Q: The target is aspartate 1-decarboxylase: MILNMLKGKIHRATVTQADLNYMGSITIDKTLIDAAGILENEKVQIVDNNNGARLETYVIPGKRDSGIICLNGAAARLVQPGDEIIIIAYAQIIESEAKTYKPKVVFVNDDNTIKEITNYEFNE

The starting binder is a nanobody, numbered sequentially rather than by an antibody scheme: QVQLQESGGGLVQPGGSLRLSCAASGFTFSDYSMSWVRQAPGEGREWVSYIDRNGKFTYYADSVKGRFTIARDNVKNTLYLLMDSLKSDDTAVYYCARTRKGARGVYQLSHLDVWGQGTQVTVSS

Folding the sequences together gives this model.
């Protein structure tokens, strides 16, 4: 059995820009996606805590240590700068390996700098 | 004692400019994100602008984008709002406010735990 398991998460990040003039994507500070184990062009789910929107898009790396999180294209119609979002990557994992799999969960400060990296989710 | 004190309000003609200041005391100013909020006569409070602890990210309500600039000086413990191209709709009492620790979301007024007394801005011809 192959399961869809949490691979990586960037928890409670702040949207810094929304740009309707580009292709649909999310630009994320490379330091954050490296910490979460998320790759360029990887599909991610975005959950917006301010308005309840959920969307899927792909990742473009942003400048390292910039704190930039920018929703591009049509995704920019669903979020606005200042929104609190969760960025989620899933992986398909064989059930026998899923039992020991450890996701990378990145908790950020309000300026999108890394606060903590864990292998489990907890509420702060 | 934690305090925020606004100054720099006044009467200005449409199209004019004004600079508001907010002096912070009694807390470590550089540990907190800050906002400007305004209240027009007979209206509710409207979030205007937000700046993070280091001044790296700024956010604006759509009604003021491109006309207002928020800034902070963490050495002088002072928050600023530079208002350009003022309109009659900008007439309001302007408040400086501090975001409580642990709060997320930029424009949510319920996240603001310390408020100044406000300064009046009047834009009239």

Where is the site?

A: It spans target strand residues, including Arg12, Thr14, Gly82, Asp83 and Val108, and loops bearing Thr16, Asn50, Asp65 to Gly67, Gln80, Pro81 and the acidic pair Asp110 and Asp111. All structures and binding effects here are computed from models, not measured.

Q: Each step makes a substitution in the reference, the best design so far. Is binding enhanced by Gln108→Arg in CDR3?

A: The start has no reliable placement on the target, so its contacts are unknown. Predicted binding is diminished, and with the variant equally hard to place, the structures offer no reason.

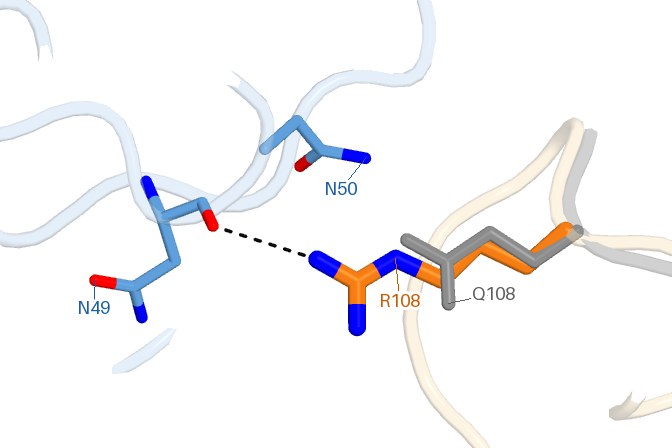
Gln108→Arg near target Asn49 and Asn50, with the old side chain gray, the new one orange and target residues blue. Only one of the repeated predictions is pictured each time, with dashes for its possible hydrogen bonds; the text goes by what most predictions agree on, which may be fewer bonds.

Q: Does Tyr107→Asn, also in CDR3, confer improved recognition?

A: No, predicted recognition worsens. Neither version docks convincingly, so contacts cannot explain it.

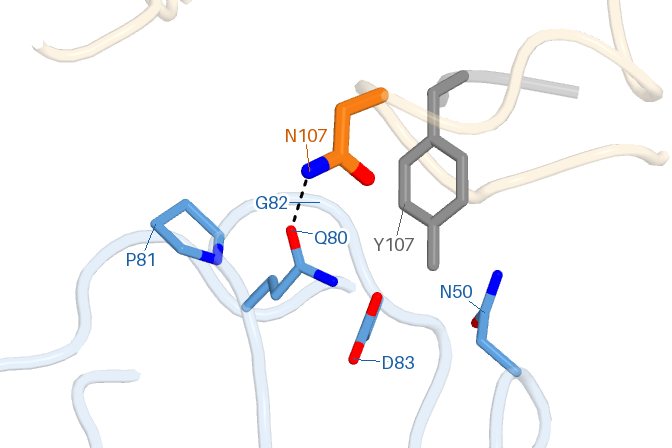
Tyr107→Asn with target Asn50, Gln80 and Asp83.

Q: True or false: Ser33→Glu in CDR1 would cost some binding.

A: True, binding is predicted to fall. Placement remains uncertain, though added negative charge may suit this acidic site poorly.

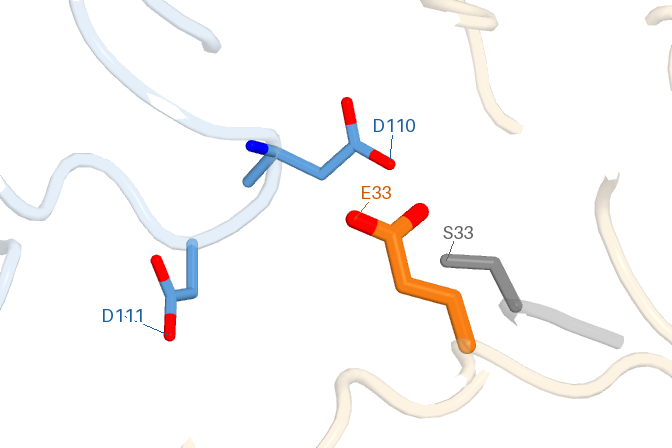
Ser33→Glu with target Asp110 and Asp111.

Q: Is binding enhanced by Asp52→Tyr in CDR2?

A: No, modelled binding is diminished, again without a dependable pose to interpret. The start remains the reference.

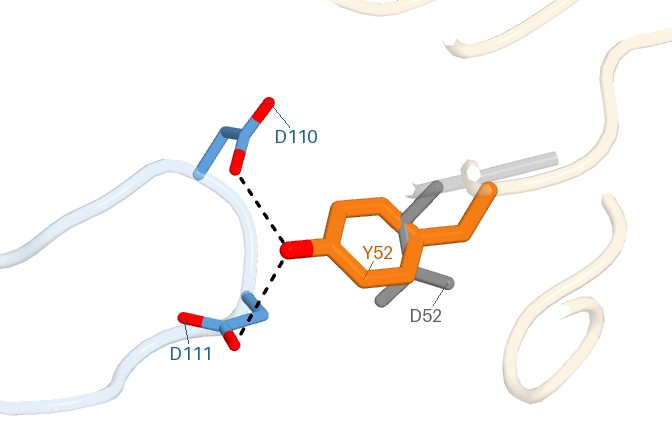
Asp52→Tyr with target Asp110 and Asp111.

Q: Does Asp52→Leu improve recognition?

A: Yes, predicted recognition improves greatly, and this becomes the reference. The binder now has a well-defined pose, with Leu52 resting against target Asp110 and Asp111. Removing an acid beside that pair probably helps, but tyrosine removes it too, so leucine's size and shape seem to matter.

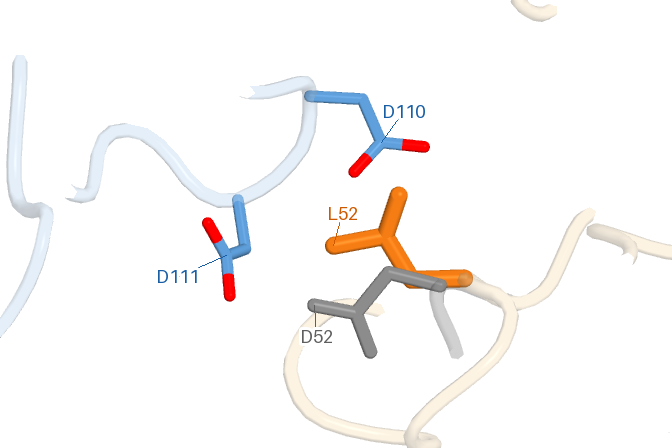
Asp52→Leu with target Asp110 and Asp111.

Q: Lys56 in CDR2 only grazes target Asp65 to Gly67, Asp111 and Thr113. True or false: Lys56→Arg would cost binding.

A: False; it gains predicted binding and joins Leu52 in the reference. Arg56 hydrogen-bonds to the backbone of target Asp65, Ser66 and Asp111. The charge is unchanged, so the likely advantage is the broad guanidinium group, which can bridge both loops.

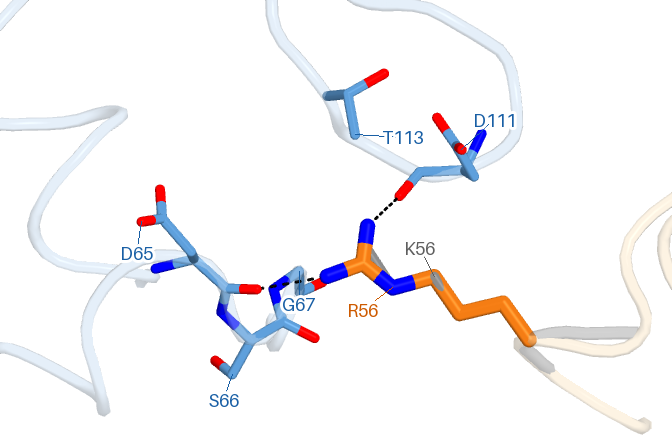
Lys56→Arg with target Asp65, Ser66 and Asp111.

Q: Binder Leu52 lies against target Asp110 and Asp111. Is binding enhanced by Leu52→Ile?

A: No, it is diminished in the prediction. Ile52 keeps only the Asp111 contact. Despite gains elsewhere, binder Arg56 loses its bond to target Asp111, and binder Arg104 its packing against target Asp110. Branching nearer the backbone may disturb the fit.

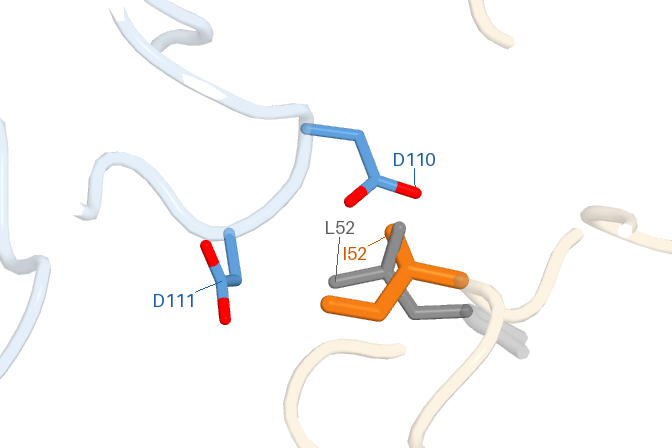
Leu52→Ile with target Asp110 and Asp111.

Q: Arg104 in CDR3 bonds to the backbone of target Arg12 and Val108, and leans on Asp110 and the like-charged Arg12. Does Arg104→Asn improve recognition?

A: No, computed recognition worsens sharply. Asparagine keeps the backbone bonds and removes the like charge, but gives up packing against target Arg12. Binder Asn54, Arg56 and Phe57 also lose contacts with target Asp111, although binder Arg53 gains a salt bridge there. Arginine's reach may help seat the whole interface.

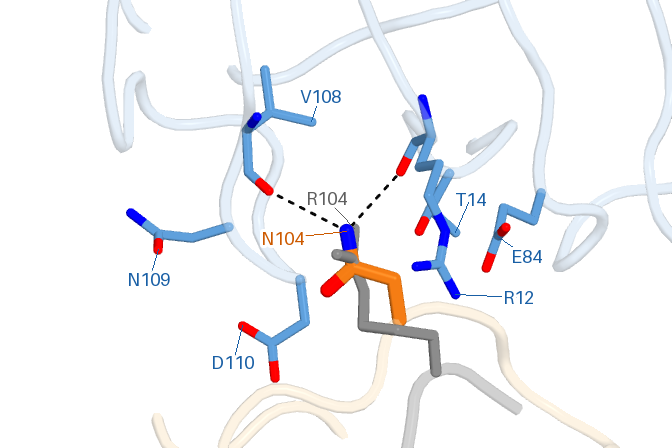
Arg104→Asn with target Arg12, Val108 and Asp110.

Q: Phe57 in CDR2 covers target Thr16, Gly67 and Asp111. True or false: Phe57→Gln would cost binding.

A: True, some predicted binding is lost. Gln57 retains only the Thr16 contact, and binder Asn54 and Arg56 lose their hydrogen bonds to target Asp111. The flat ring probably supports those neighbours.

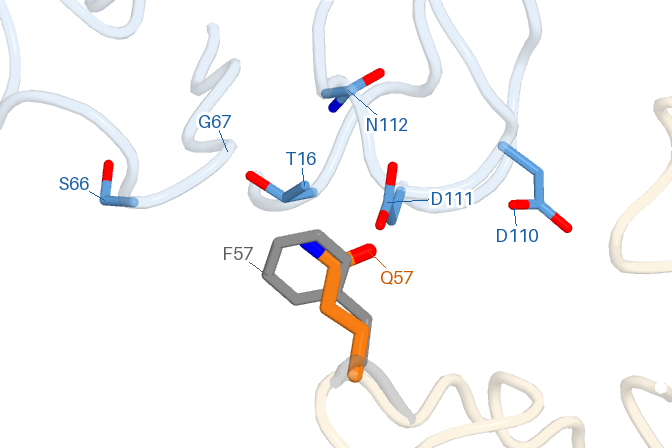
Phe57→Gln with target Thr16, Gly67 and Asp111.

Q: Val106 in CDR3 sits against target Gly82. Is binding enhanced by Val106→Ser?

A: No, expected binding is greatly diminished. Serine merely brushes target Pro81 and Gly82, and although hydrogen bonds appear elsewhere, binder Tyr107 loses those to target Asn50 and Gln80. Valine's nonpolar bulk plausibly fills the space over the glycine and positions the tyrosine.

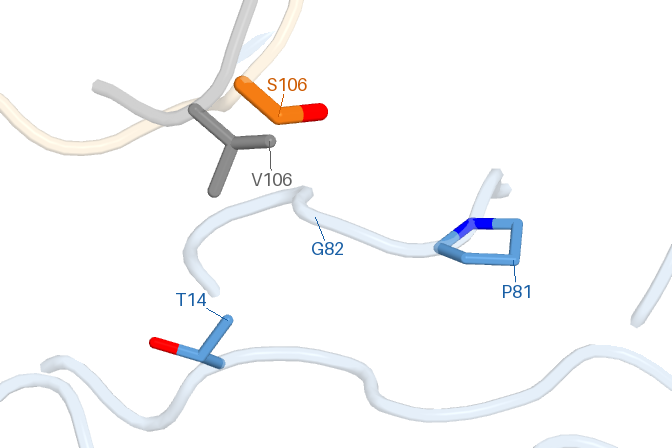
Val106→Ser with target Thr14, Pro81 and Gly82.

Q: Tyr59 in CDR2 rests on target Pro81 and Gly82. Does Tyr59→Met confer better recognition?

A: No, predicted recognition is far worse, and the binder can no longer be placed reliably. Aromatic rings pair well with proline, and a flexible chain may be a poor replacement.

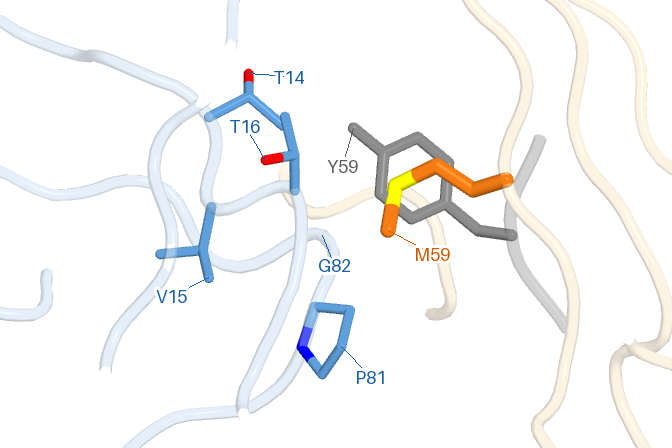
Tyr59→Met with target Thr14, Pro81 and Gly82.

Q: True or false: Tyr59→Glu, at that same contact, would cost binding.

A: True, the predicted loss is large, and the pose is again uncertain. Nonpolar and charged replacements both fare badly, which suggests that the ring matters.

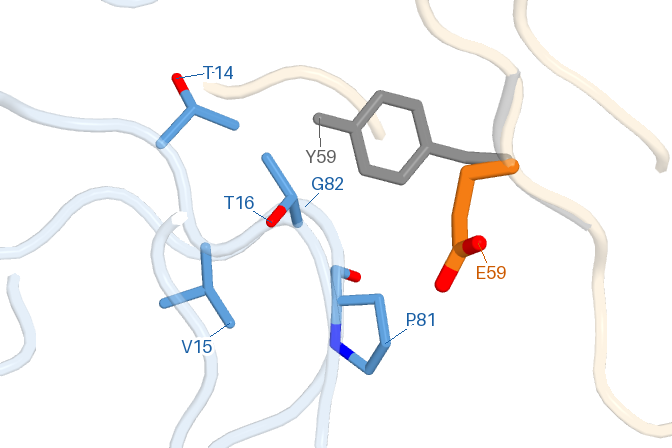
Tyr59→Glu laid onto the reference pose, with target Pro81 and Gly82.

Q: Back to binder Arg104, which meets target Arg12, Val108 and Asp110. Is binding enhanced by Arg104→Phe?

A: No, modelled binding is greatly diminished, with no trustworthy placement. Bulk alone apparently cannot replace a long, charged hydrogen-bond donor.

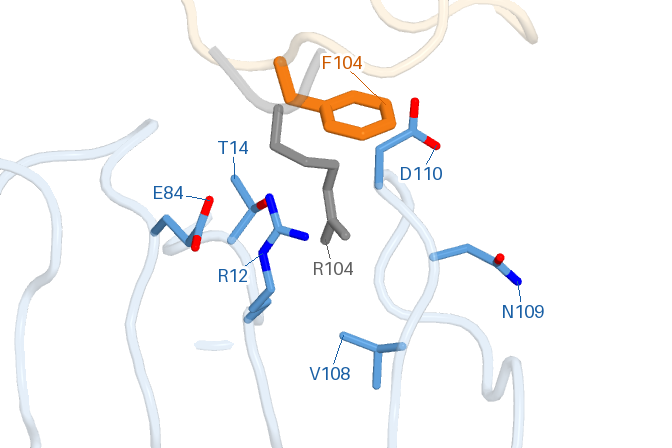
Arg104→Phe laid onto the reference pose, with target Arg12, Val108 and Asp110.

Q: Ser33 in CDR1 makes only glancing contact with target Asp110. Does Ser33→Asn improve recognition?

A: Yes, predicted recognition improves, and the reference now carries Asn33, Leu52 and Arg56. Asn33 hydrogen-bonds to target Asp110. Its neutral amide probably reaches the acid more readily than serine does, without the repulsion expected from glutamate.

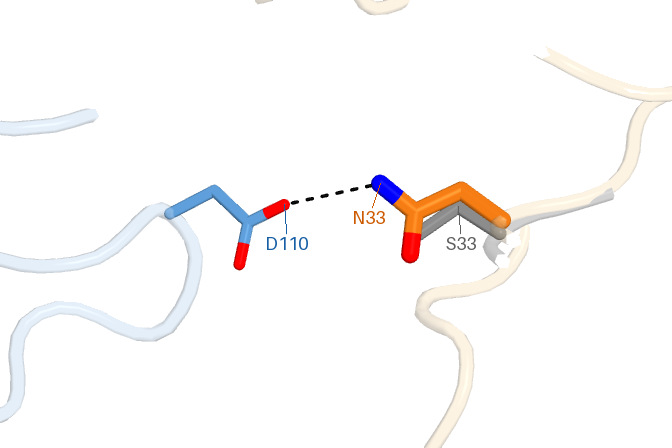
Ser33→Asn with target Asp110.

Q: In this reference, binder Arg104 still meets target Arg12, Val108 and Asp110. True or false: Arg104→Ser would cost binding.

A: True, predicted binding drops steeply. The binder adopts a different pose, with Ser104 skimming target Ala76 to Gln80. Serine is probably too short to maintain the original anchorage.

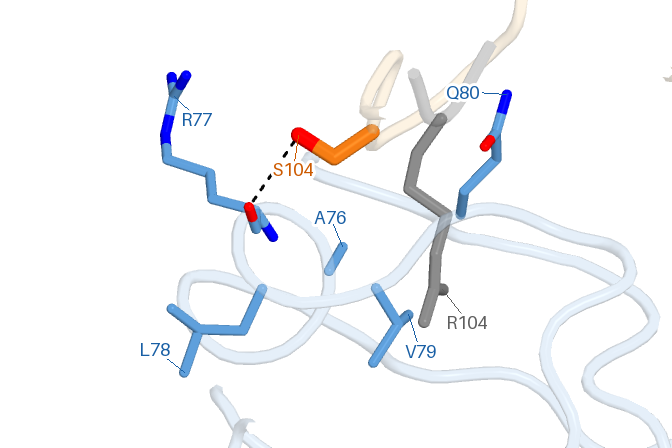
Arg104→Ser with target Ala76 to Gln80, the old binder laid onto the new pose.

Q: Tyr107 in CDR3 hydrogen-bonds to target Asn50, Gln80 and Asp83, and lies against Gln80. Is binding enhanced by Tyr107→Phe?

A: No, computed binding is diminished. Phe107 makes none of those bonds and only light contact with target Gln80 to Gly82. The missing hydroxyl is likely what ties the ring to this polar patch.

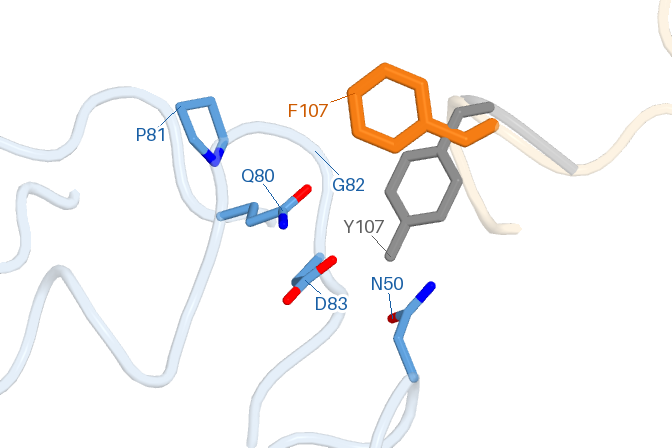
Tyr107→Phe with target Asn50, Gln80 and Asp83.

Q: Binder Phe57 still covers target Thr16, Gly67 and Asp111. Does Phe57→Lys improve recognition?

A: No, predicted recognition worsens greatly. Like glutamine, lysine keeps only the Thr16 contact, and binder Arg56 loses its bond to target Asp111, though binder Arg104 gains packing against target Glu84. Even near acids, positive charge seems no substitute for the ring's broad face.

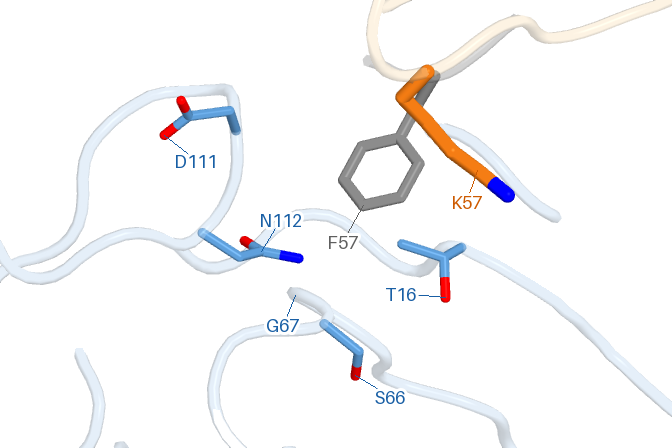
Phe57→Lys with target Thr16, Gly67 and Asp111.

Q: Binder Leu52 still rests on target Asp110 and Asp111. True or false: Leu52→Trp would cost binding.

A: True, and the modelled loss is large. Tryptophan spreads over target Thr14, Thr16, Asp111 and Asn112 but leaves Asp110, while binder Asn54, Arg56 and Phe57 lose contacts with target Asp111. The big ring probably crowds out its neighbours, which could also account for tyrosine's result here.

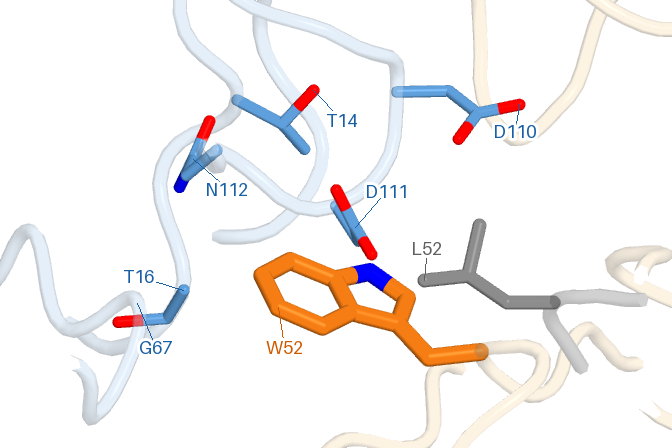
Leu52→Trp with target Thr14, Thr16, Asp110, Asp111 and Asn112.

Q: Which design comes out best overall?

A: The one combining Ser33→Asn, Asp52→Leu and Lys56→Arg, which has a confidently modelled interface and is predicted to bind far better than the start. Its sequence is: QVQLQESGGGLVQPGGSLRLSCAASGFTFSDYNMSWVRQAPGEGREWVSYILRNGRFTYYADSVKGRFTIARDNVKNTLYLLMDSLKSDDTAVYYCARTRKGARGVYQLSHLDVWGQGTQVTVSS

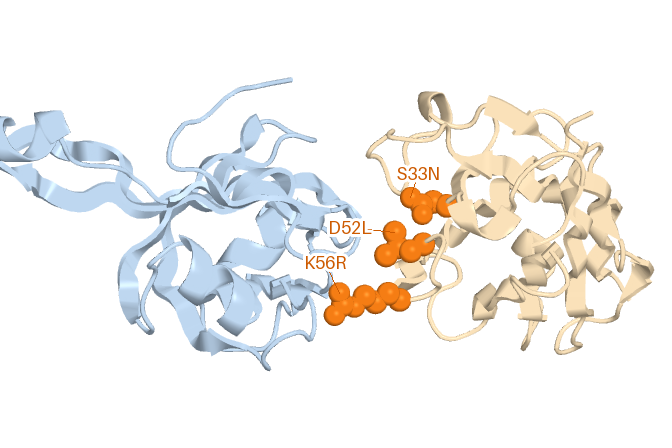
The final complex, target pale blue and binder pale orange, with side chains that differ from the start as orange spheres.

Q: What does this target want from a binder?

A: The predictions favor surrounding target Asp110 and Asp111 with hydrogen-bond donors and close packing. On the binder, Asn33 and Asn54 bond to those acids, Arg53 adds a salt bridge, and Arg56 links the backbones of neighbouring target loops. Leucine fits best among the residues tried at 52, and phenylalanine at 57.

Around target Pro81 and Gly82, they favor the binder's aromatic Tyr59 and compact, nonpolar Val106, with Tyr107 offering its hydroxyl to the adjoining polar patch. Binder position 104 does best with arginine, despite the like charge of target Arg12.

They disfavor acids at binder positions 33, 52 and 59, large rings or branching near the backbone at 52, and removing the rings at 57 and 59. New contacts do not appear to pay when they come at the expense of the network around target Asp111.